Walking a nanobody across the surface of a ParA-like target

The target is a CobQ/CobB/MinD/ParA nucleotide binding domain-containing protein from Gammaproteobacteria, and the binder is a nanobody. Residues of both are numbered sequentially along the chains shown here.

Target sequence: MTIYVIANQKGGVGKTTLSTNLAVALSKKGKTTLVDGDDQQSSIKWSKRRLQDSITTIALKDNLKEELQQLKQNNKYIVLDVAGRDSAEFRSALLTADVLIIPTQPSQTDIEVLPFVLRLVNTAKQVNKNLKTFVVLNKAPTNNKSTEIDAALELLQQVKSVKTLNTILRDRKQFRDAMIEGKSVLEMGSSKAKDELNEFLVEIL

Starting nanobody: DVQLQASGGGSVQAGGSLRLSCVASQNIDDFFFMGWYRQVPGSQRERVALIMDDTIKYAGSVEGRFTISRDNAKNSIYLQMNNLKPEDSAVYYCRASDGQAYWGQGTQVTVSS

Structure prediction before any mutation:
């Protein structure tokens, strides 16, 4: 039984895209529930568009702690897509999570806001000592010669309380196409997006 | 608990071949992926080959020379290493994951000039 939390305080960092692709990967190896904590309910909308094997997708509720107890009994995997702001829901998620993934865009202003999430994470680690915490660069430029990624990695090396994944998830059209079609890039043809997601999965699985 | 047993290392001259084997203690269909890694003393382990469902990936330095394969009936993966170079000398480890990382004991590959 493993609980994955995908969170960042900043919106638009690709949490839902990552959450849906991870949920599809996990569902190949066991019963998986995706918890949608997005105000727009993007994961629930994705699930409704899905024509492949269904993945249970539910809305985040105020009673997350109690709901997680029930979900743990019926699922091998749980993926929580939650806002990284200080809330009872986020604190409850951090206290129960096995893996926290923080998708971050490769800009200085996006990286500079990480300490807000990490303060909550460090507090949670006092109780949840086995929590693994990762940062992943997401929506990165597709230009292989871009210095923005290198600068972001240099800034992230100064943040010692988390591990930055080697995987870089770039701003690829196929990630967006998968969301529209209720799919994962894993369920589509060969692409750089699929390769990047597979590298991400190797690092966190 | 999952156990991985790696074997098939040895000494060979440059241009030679070796075949590594890794046997898992459980059904390898239950893993998200398996792979081969190598480590030179003083360096971190580096991935050499990966097999994940229908996807196979190689490090650029070995592509075209090494071939990863699996045999589900024997709960095994293999690494066929052809046209070996001195730079390929390392301890080779197999890895599997079901959400937890499992590592085999290393097998030494030594390629002499």
């Amino acid at each position: 039984m493993t609980i994955y939390v995908i969170a960042n305080q900043k919106g638009g960092v690709g949490k839902t895209t990552l959450s849906t692709n991870l949920a599809v990967a996990l569902s190949k190896k066991g019963k998986t529930t995706l918890v949608d904590g997005d105000d727009q309910q993007s994961s629930i909308k994705w699930s409704k568009r899905r024509l492949q094997d269904s993945i249970t997708t539910i809305a985040l509720k105020d009673n997350l702690k109690e709901e997680l107890q029930q979900l743990k009994q019926n699922n091998k995997y749980i993926v929580l897509d939650v806002a990284g702001r200080d809330s009872a829901e986020f604190r409850s998620a951090l206290l129960t999570a096995d893996v926290l993934i923080i998708p971050t865009q490769p800009s200085q202003t996006d990286i500079e806001v990480l300490p807000f999430v990490l303060r909550l994470v460090n507090t949670a680690k006092q109780v949840n000592k086995n929590l693994k915490t990762f940062v992943v660069l997401n929506k990165a430029p597709t230009n292989n010669k871009s210095t923005e990624i290198d600068a972001a990695l240099e800034l992230l090396q100064q943040v010692k309380s988390v591990k930055t994944l080697n995987t870089i998830l770039r701003d690829r059209k196929q990630f967006r196409d998968a969301m529209i079609e209720g799919k994962s890039v894993l369920e589509m043809g060969s692409s750089k997006a699929k390769d990047e997601l597979n590298e991400f999965l190797v690092e966190i699985l | 608990d999952v156990q991985l047993q790696a074997s098939g290392g040895g000494s060979v001259q440059a241009g030679g071949s070796l075949r590594l084997s890794c046997v898992a203690s459980q059904n390898i269909d239950d893993f998200f992926f398996m792979g081969w890694y190598r480590q030179v003393p003083g360096s971190q382990r580096e991935r050499v080959a990966l097999i994940m469902d229908d996807t196979i990936k190689y490090a650029g330095s070995v592509e075209g020379r090494f071939t990863i394969s699996r045999d589900n009936a024997k709960n095994s993966i293999y690494l066929q290493m052809n046209n070996l170079k001195p730079e390929d000398s390392a301890v080779y480890y197999c890895r599997a994951s079901d959400g937890q990382a499992y590592w085999g004991q290393g097998t030494q590959v030594t390629v002499s000039s």

Everything said below about structure and binding is what a prediction model expects, not something measured, and real binding may differ.

The first variant is D98I, in CDR3, with the starting design as the incumbent. D98 only grazes the target's Y77. Outcome of D98I: it is predicted to stabilize the complex with the target, a plain gain, so I98 is carried forward. The new side chain makes no lasting contact of its own, so the contacts don't explain the result. One possibility is that losing a negative charge beside a mostly nonpolar patch helps.

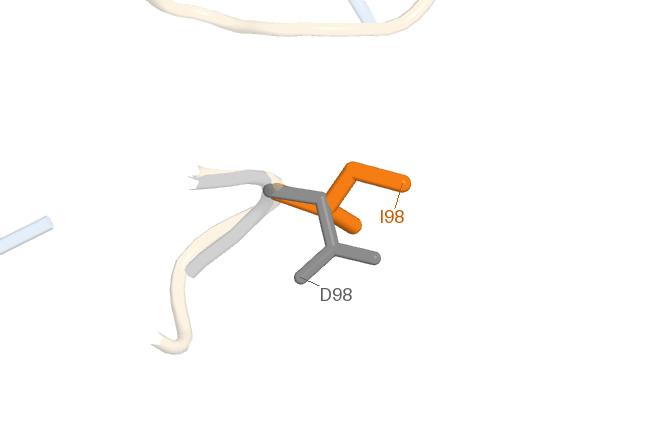
Close-up of D98I, with the old side chain in gray and the new one in orange; no target residue is close enough to be drawn. The close-ups each come from a single predicted structure, whose polar contacts are dashed; the discussion ignores those that don't recur across predictions.

Next door in CDR3, the G99W variant replaces a glycine that lightly brushes the target's L205. It is likely to bind the target far less avidly than the incumbent, and G99 stays. The model can't settle on a trustworthy placement for this variant, so there are no new contacts to read. A large ring where there was no side chain at all probably crowds the interface.

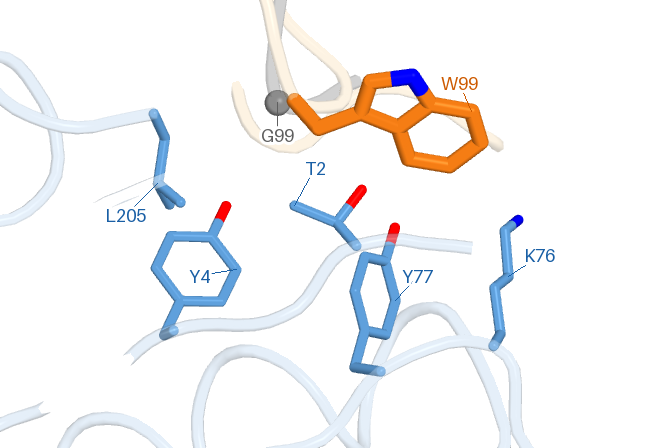
Close-up of G99W, with the target's T2, Y4, K76, Y77 and L205 drawn.

M52N moves to CDR2, where M52 lies against the target's N198 and L201. Of the two, the incumbent and the M52N variant, the better predicted binder of the target is the variant, by a plain margin, and N52 is carried forward. N52 itself holds no steady contact. The changes are around it: F33 now reaches the target's L201 but gives up L205, D53 trades its salt bridge with the target's K28 for one with K29, and D54 pairs with K28. Two acidic residues each facing a lysine may account for the gain.

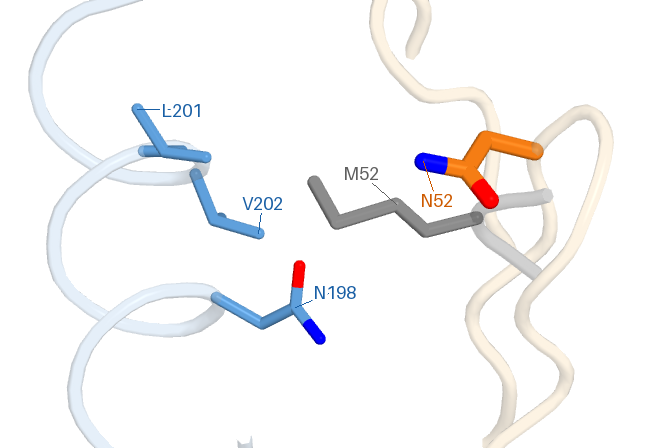
Close-up of M52N, with the target's N198, L201 and V202 drawn.

F33Q is in CDR1. F33 rests its ring on the target's L201 and V202. Here's my read on F33Q: probably a loss in affinity, so F33 stays. The binder shifts in its predicted pose. Q33's side chain hydrogen-bonds to the backbone of the target's V202 and L205, and R95 and I98 pick up contacts too, but the salt bridges from R47, D54 and K57 to the target's E199, K28 and D195 disappear. A polar side chain is probably a poor substitute for a ring against nonpolar residues.

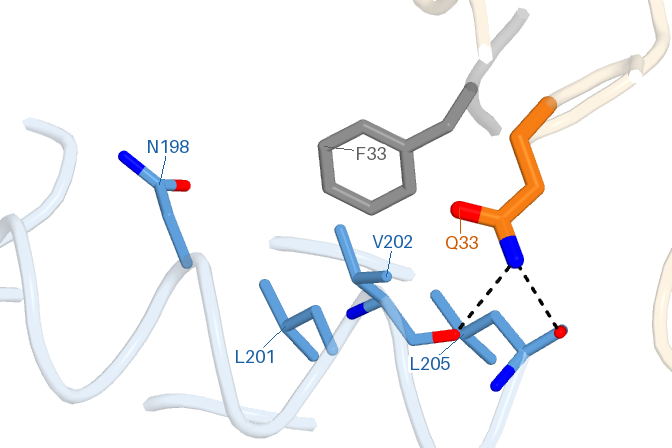
Close-up of F33Q, with the target's N198, L201, V202 and L205 drawn.

One position earlier, F32L replaces a phenylalanine that sits against four target residues: L26, K29, Y77 and L205. Swapping in F32L is predicted to leave the binder a much weaker binder of the target, and F32 stays. No reliable pose emerges for the variant. Leucine is nonpolar too, but it is smaller and has no aromatic ring, which may be what this site misses.

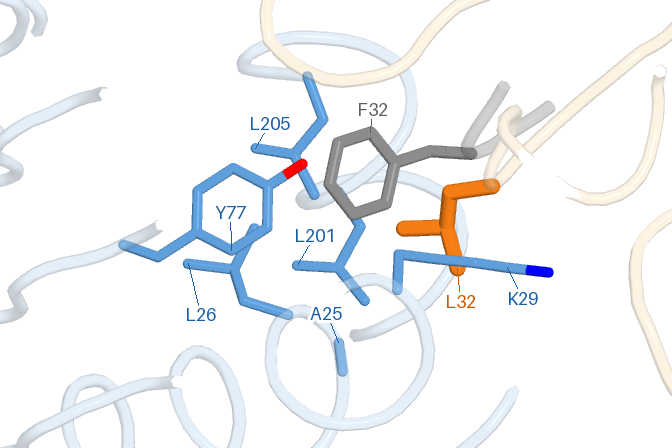
Close-up of F32L, with the target's A25, L26, K29, Y77, L201 and L205 drawn.

R95M returns to CDR3, where the side chain of R95 hydrogen-bonds to the backbone of the target's V202. For binding to the target, R95M is predicted to be strongly detrimental, and the incumbent keeps R95. M95 makes no steady contact with the target. Methionine lacks arginine's charge and its hydrogen-bonding groups, so the lost bond is the likely reason.

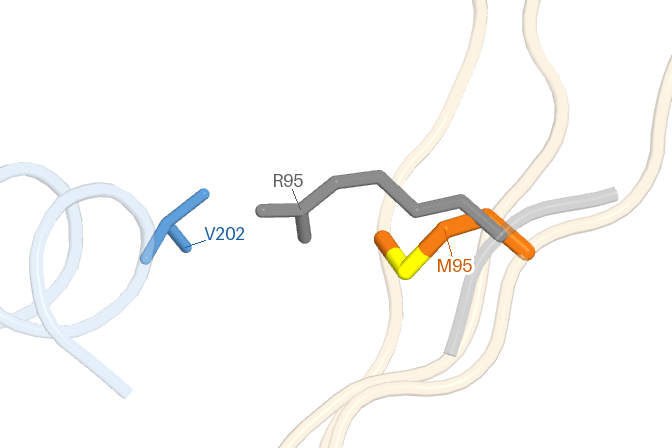
Close-up of R95M, with the target's V202 drawn.

L50P is in CDR2, where L50 presses against the target's V202. Outcome of L50P: it is expected to destabilize the complex with the target badly, and L50 stays. The model offers no dependable pose, so the fate of the V202 contact can't be read. Proline restricts the backbone, which may disturb the shape of the loop.

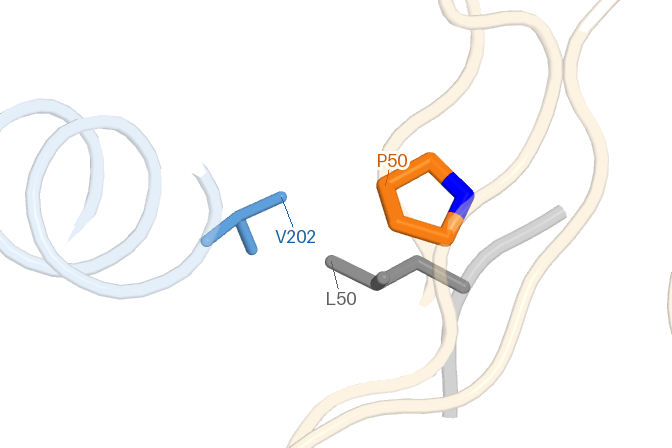
Close-up of L50P, with the target's V202 drawn.

F31L is back in CDR1, beside the two phenylalanines already tried. F31 makes only glancing contact with the target's K29. The F31L variant is likely to bind the target less avidly than the incumbent, so F31 stays. Yet L31 gains a hydrogen bond from its own backbone to K29, so the contacts alone don't explain the loss. The missing aromatic ring is one possible cause.

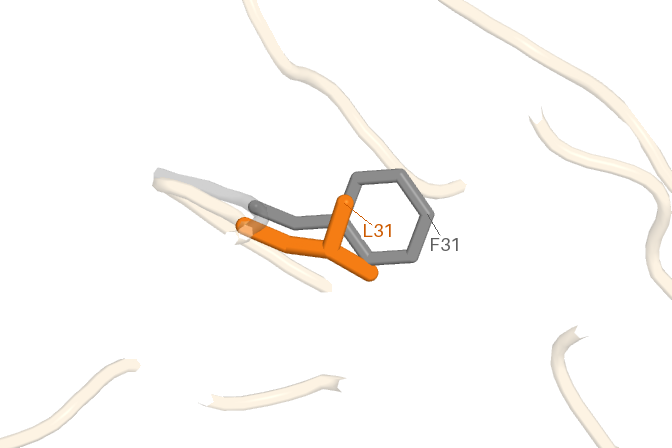
Close-up of F31L; no target residue is close enough to be drawn.

F32V puts another aliphatic side chain at the position that touches the target's L26, K29, Y77 and L205. Of the two, the incumbent and the F32V variant, the better predicted binder of the target is the incumbent, by a wide margin. Again no pose can be trusted. Valine is smaller still than leucine, and it too lacks the ring.

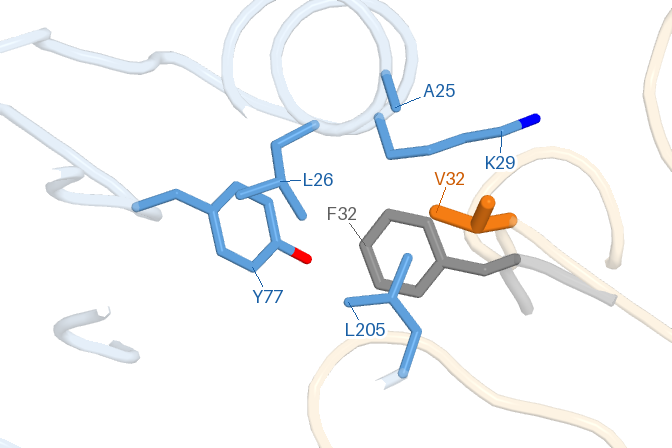
Close-up of F32V, with the target's A25, L26, K29, Y77 and L205 drawn.

F32I tests the remaining branched aliphatic residue against the same four target residues. Here's my read on F32I: probably a large loss in affinity, and F32 remains. The model is no surer of this pose than of the valine one. Isoleucine is strongly nonpolar, so greasiness alone doesn't seem to be enough here.

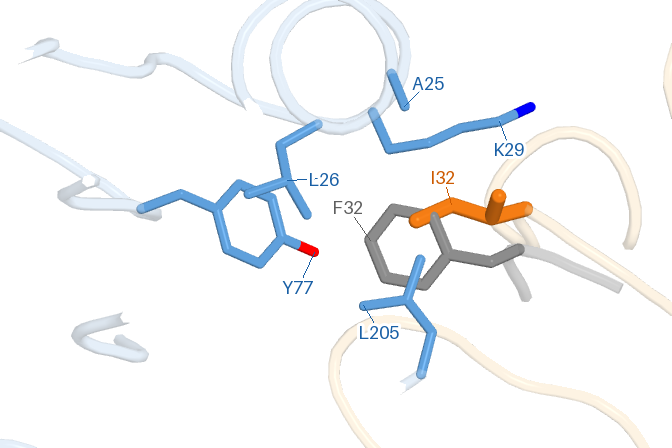
Close-up of F32I, with the target's A25, L26, K29, Y77 and L205 drawn.

S97H is in CDR3, where the side chain of S97 hydrogen-bonds to the backbone of the target's L205. Swapping in S97H is predicted to leave the binder a stronger binder of the target, a plain gain, and H97 is carried forward. The H97 side chain hydrogen-bonds to the backbone of both V202 and L205 and also lies against both residues. Histidine is larger than serine and pairs a ring with polar nitrogens, so it can plausibly do both jobs at once.

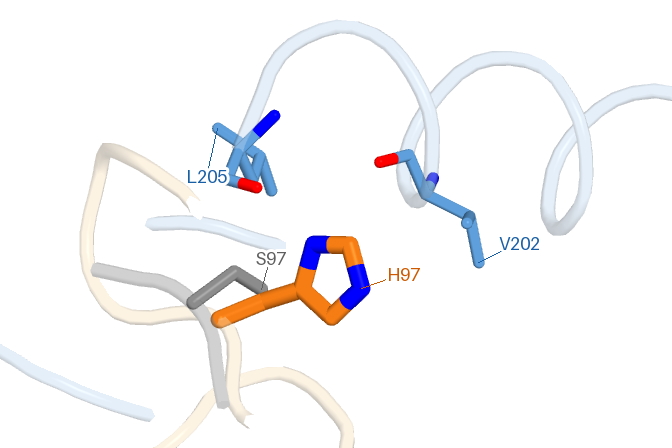
Close-up of S97H, with the target's V202 and L205 drawn.

F32I now comes up a second time, with H97 in place. F32 still covers the target's L26, K29, Y77 and L205. For binding to the target, F32I is predicted to be strongly detrimental in this setting as well, and F32 stays. The pose is again unreliable. The new histidine evidently doesn't make up for the missing ring in the prediction.

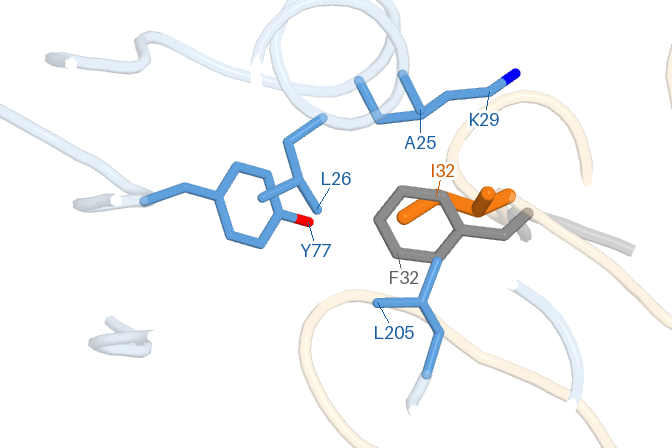
Close-up of F32I beside H97, with the target's A25, L26, K29, Y77 and L205 drawn.

F32L gets the same second look, against the same four target residues. Outcome of F32L: it is expected to destabilize the complex with the target by a large margin, and the incumbent is unchanged. There is no confident placement to inspect. The simplest inference is still that this site needs an aromatic side chain.

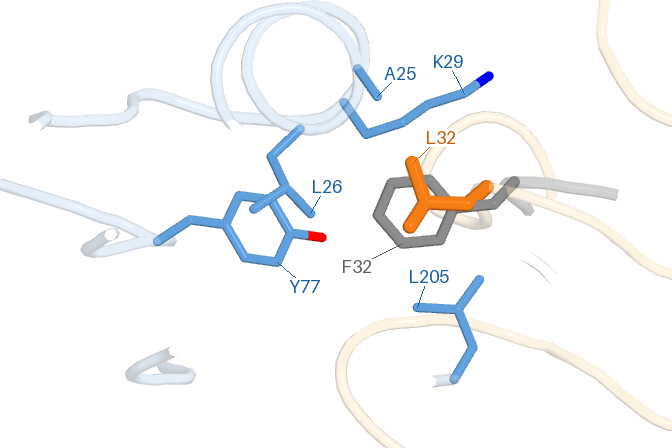
Close-up of F32L beside H97, with the target's A25, L26, K29, Y77 and L205 drawn.

F33S swaps the neighboring phenylalanine, which lies on the target's L201 and V202, for a small polar residue. The F33S variant is likely to bind the target far less avidly than the incumbent, and F33 stays. The pose shifts. The S33 side chain hydrogen-bonds to the backbone of L205, and H97 and I98 find new partners, but R47 loses the target's E199, D54 loses K28 and T55 loses N198. As with glutamine, a polar group probably can't replace the ring's nonpolar surface.

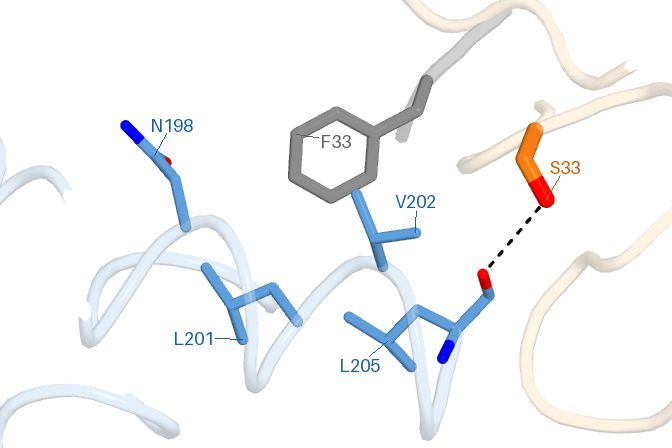
Close-up of F33S, with the target's N198, L201, V202 and L205 drawn.

F32Y keeps an aromatic ring at position 32 and adds a hydroxyl. Of the two, the incumbent and the F32Y variant, the better predicted binder of the target is the incumbent, by a wide margin. Y32 keeps its contacts with the target's K29 and L205 but exchanges L26 and Y77 for A25 and L201, while I98 now touches Y77. The added hydroxyl makes the side chain larger and more polar, and the site may tolerate neither.

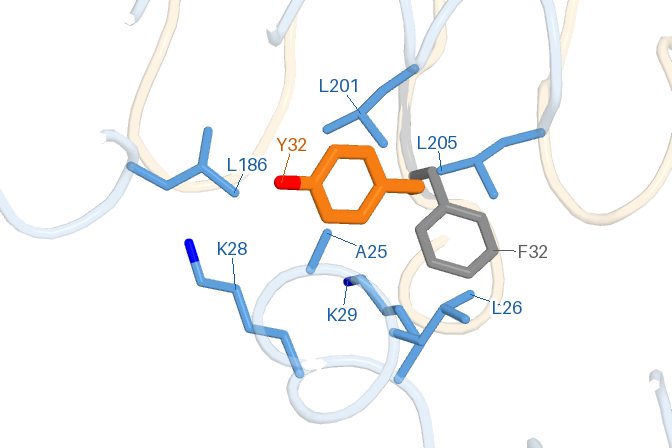
Close-up of F32Y, with the target's A25, L26, K28, K29, L186, L201 and L205 drawn.

L50Y tries a large aromatic residue where L50 meets the target's V202. Here's my read on L50Y: probably a loss in affinity, so L50 stays. On paper the variant gains contacts: Y50 touches N198 and V202 and hydrogen-bonds to E199, N52 hydrogen-bonds to N198, and D54 forms a salt bridge with K194. The contacts therefore don't explain the result, and a longer list is no guarantee of a better predicted binder.

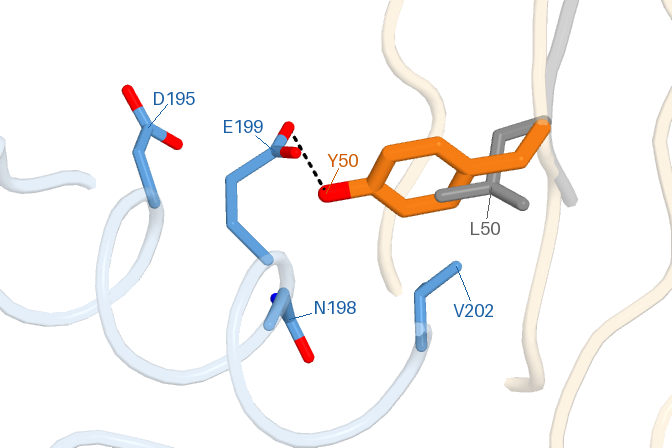
Close-up of L50Y, with the target's D195, N198, E199 and V202 drawn.

F31K changes a residue whose backbone, in the current incumbent, hydrogen-bonds to the target's K29. Swapping in F31K is predicted to leave the binder a much weaker binder of the target, and F31 stays. No trustworthy pose is found. The new lysine brings a positive charge close to the target's own K28 and K29, so repulsion is a likely reason.

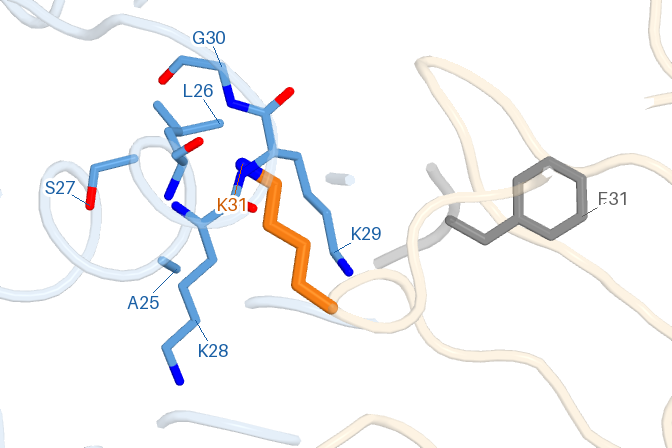
Close-up of F31K, with the variant laid onto the earlier design's pose and the target's A25, L26, S27, K28, K29 and G30 drawn.

D53W replaces the CDR2 aspartate that forms a salt bridge with the target's K29. For binding to the target, D53W is predicted to be strongly detrimental, and D53 stays. The model can't place this variant confidently either. Tryptophan has no negative charge to offer the lysine, and it is far bulkier.

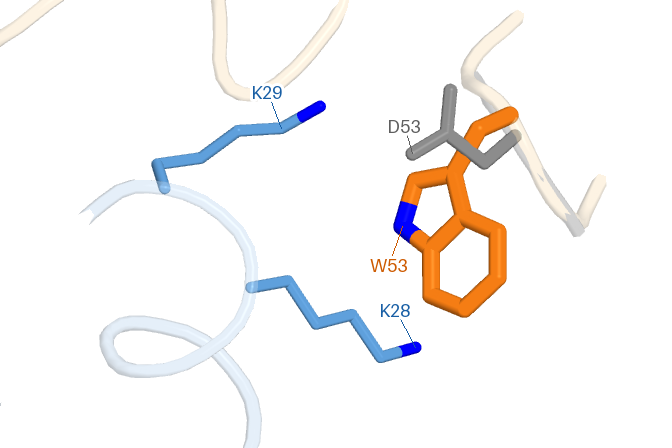
Close-up of D53W, with the variant laid onto the earlier design's pose and the target's K28 and K29 drawn.

The overall best is therefore the incumbent that carries D98I, M52N and S97H together, and it is predicted to bind far better than the starting design.

Final nanobody: DVQLQASGGGSVQAGGSLRLSCVASQNIDDFFFMGWYRQVPGSQRERVALINDDTIKYAGSVEGRFTISRDNAKNSIYLQMNNLKPEDSAVYYCRAHIGQAYWGQGTQVTVSS

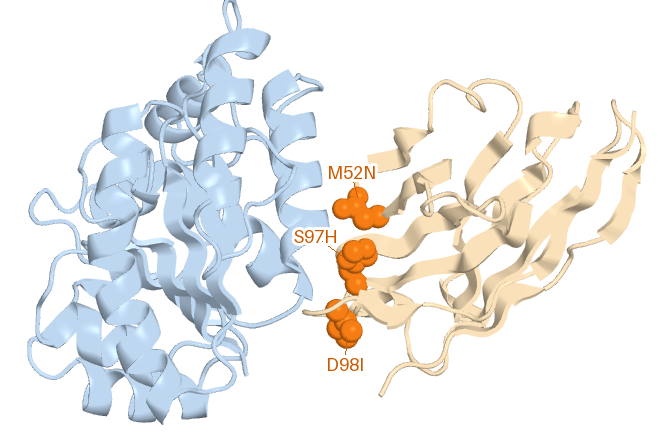
The whole final complex, with the target in pale blue, the binder in pale orange, and the side chains that differ from the start as orange spheres.

What does this target want from a binder? The predictions favor a phenylalanine at binder position 32, against the target's L26, K29, Y77 and L205: leucine, isoleucine, valine and even tyrosine all fare far worse. Position 33 also favors phenylalanine, on L201 and V202, over polar glutamine or serine. At position 50, leucine against V202 does better than either proline or tyrosine. Position 97 favors histidine, which can both hydrogen-bond and pack at V202 and L205.

Around the target's K28 and K29, the predictions favor negative charge, from D53 and probably D54, though D54 is never changed directly. They disfavor a lysine at position 31, where phenylalanine also beats leucine. R95 is worth keeping, although its bond to V202 is not among the final design's predicted contacts. Position 99 is best left as glycine rather than tryptophan. I98 and N52 help without steady contacts of their own, so their reasons remain uncertain. R47, which pairs with the target's E199, is untested, so its importance is only a reasonable guess.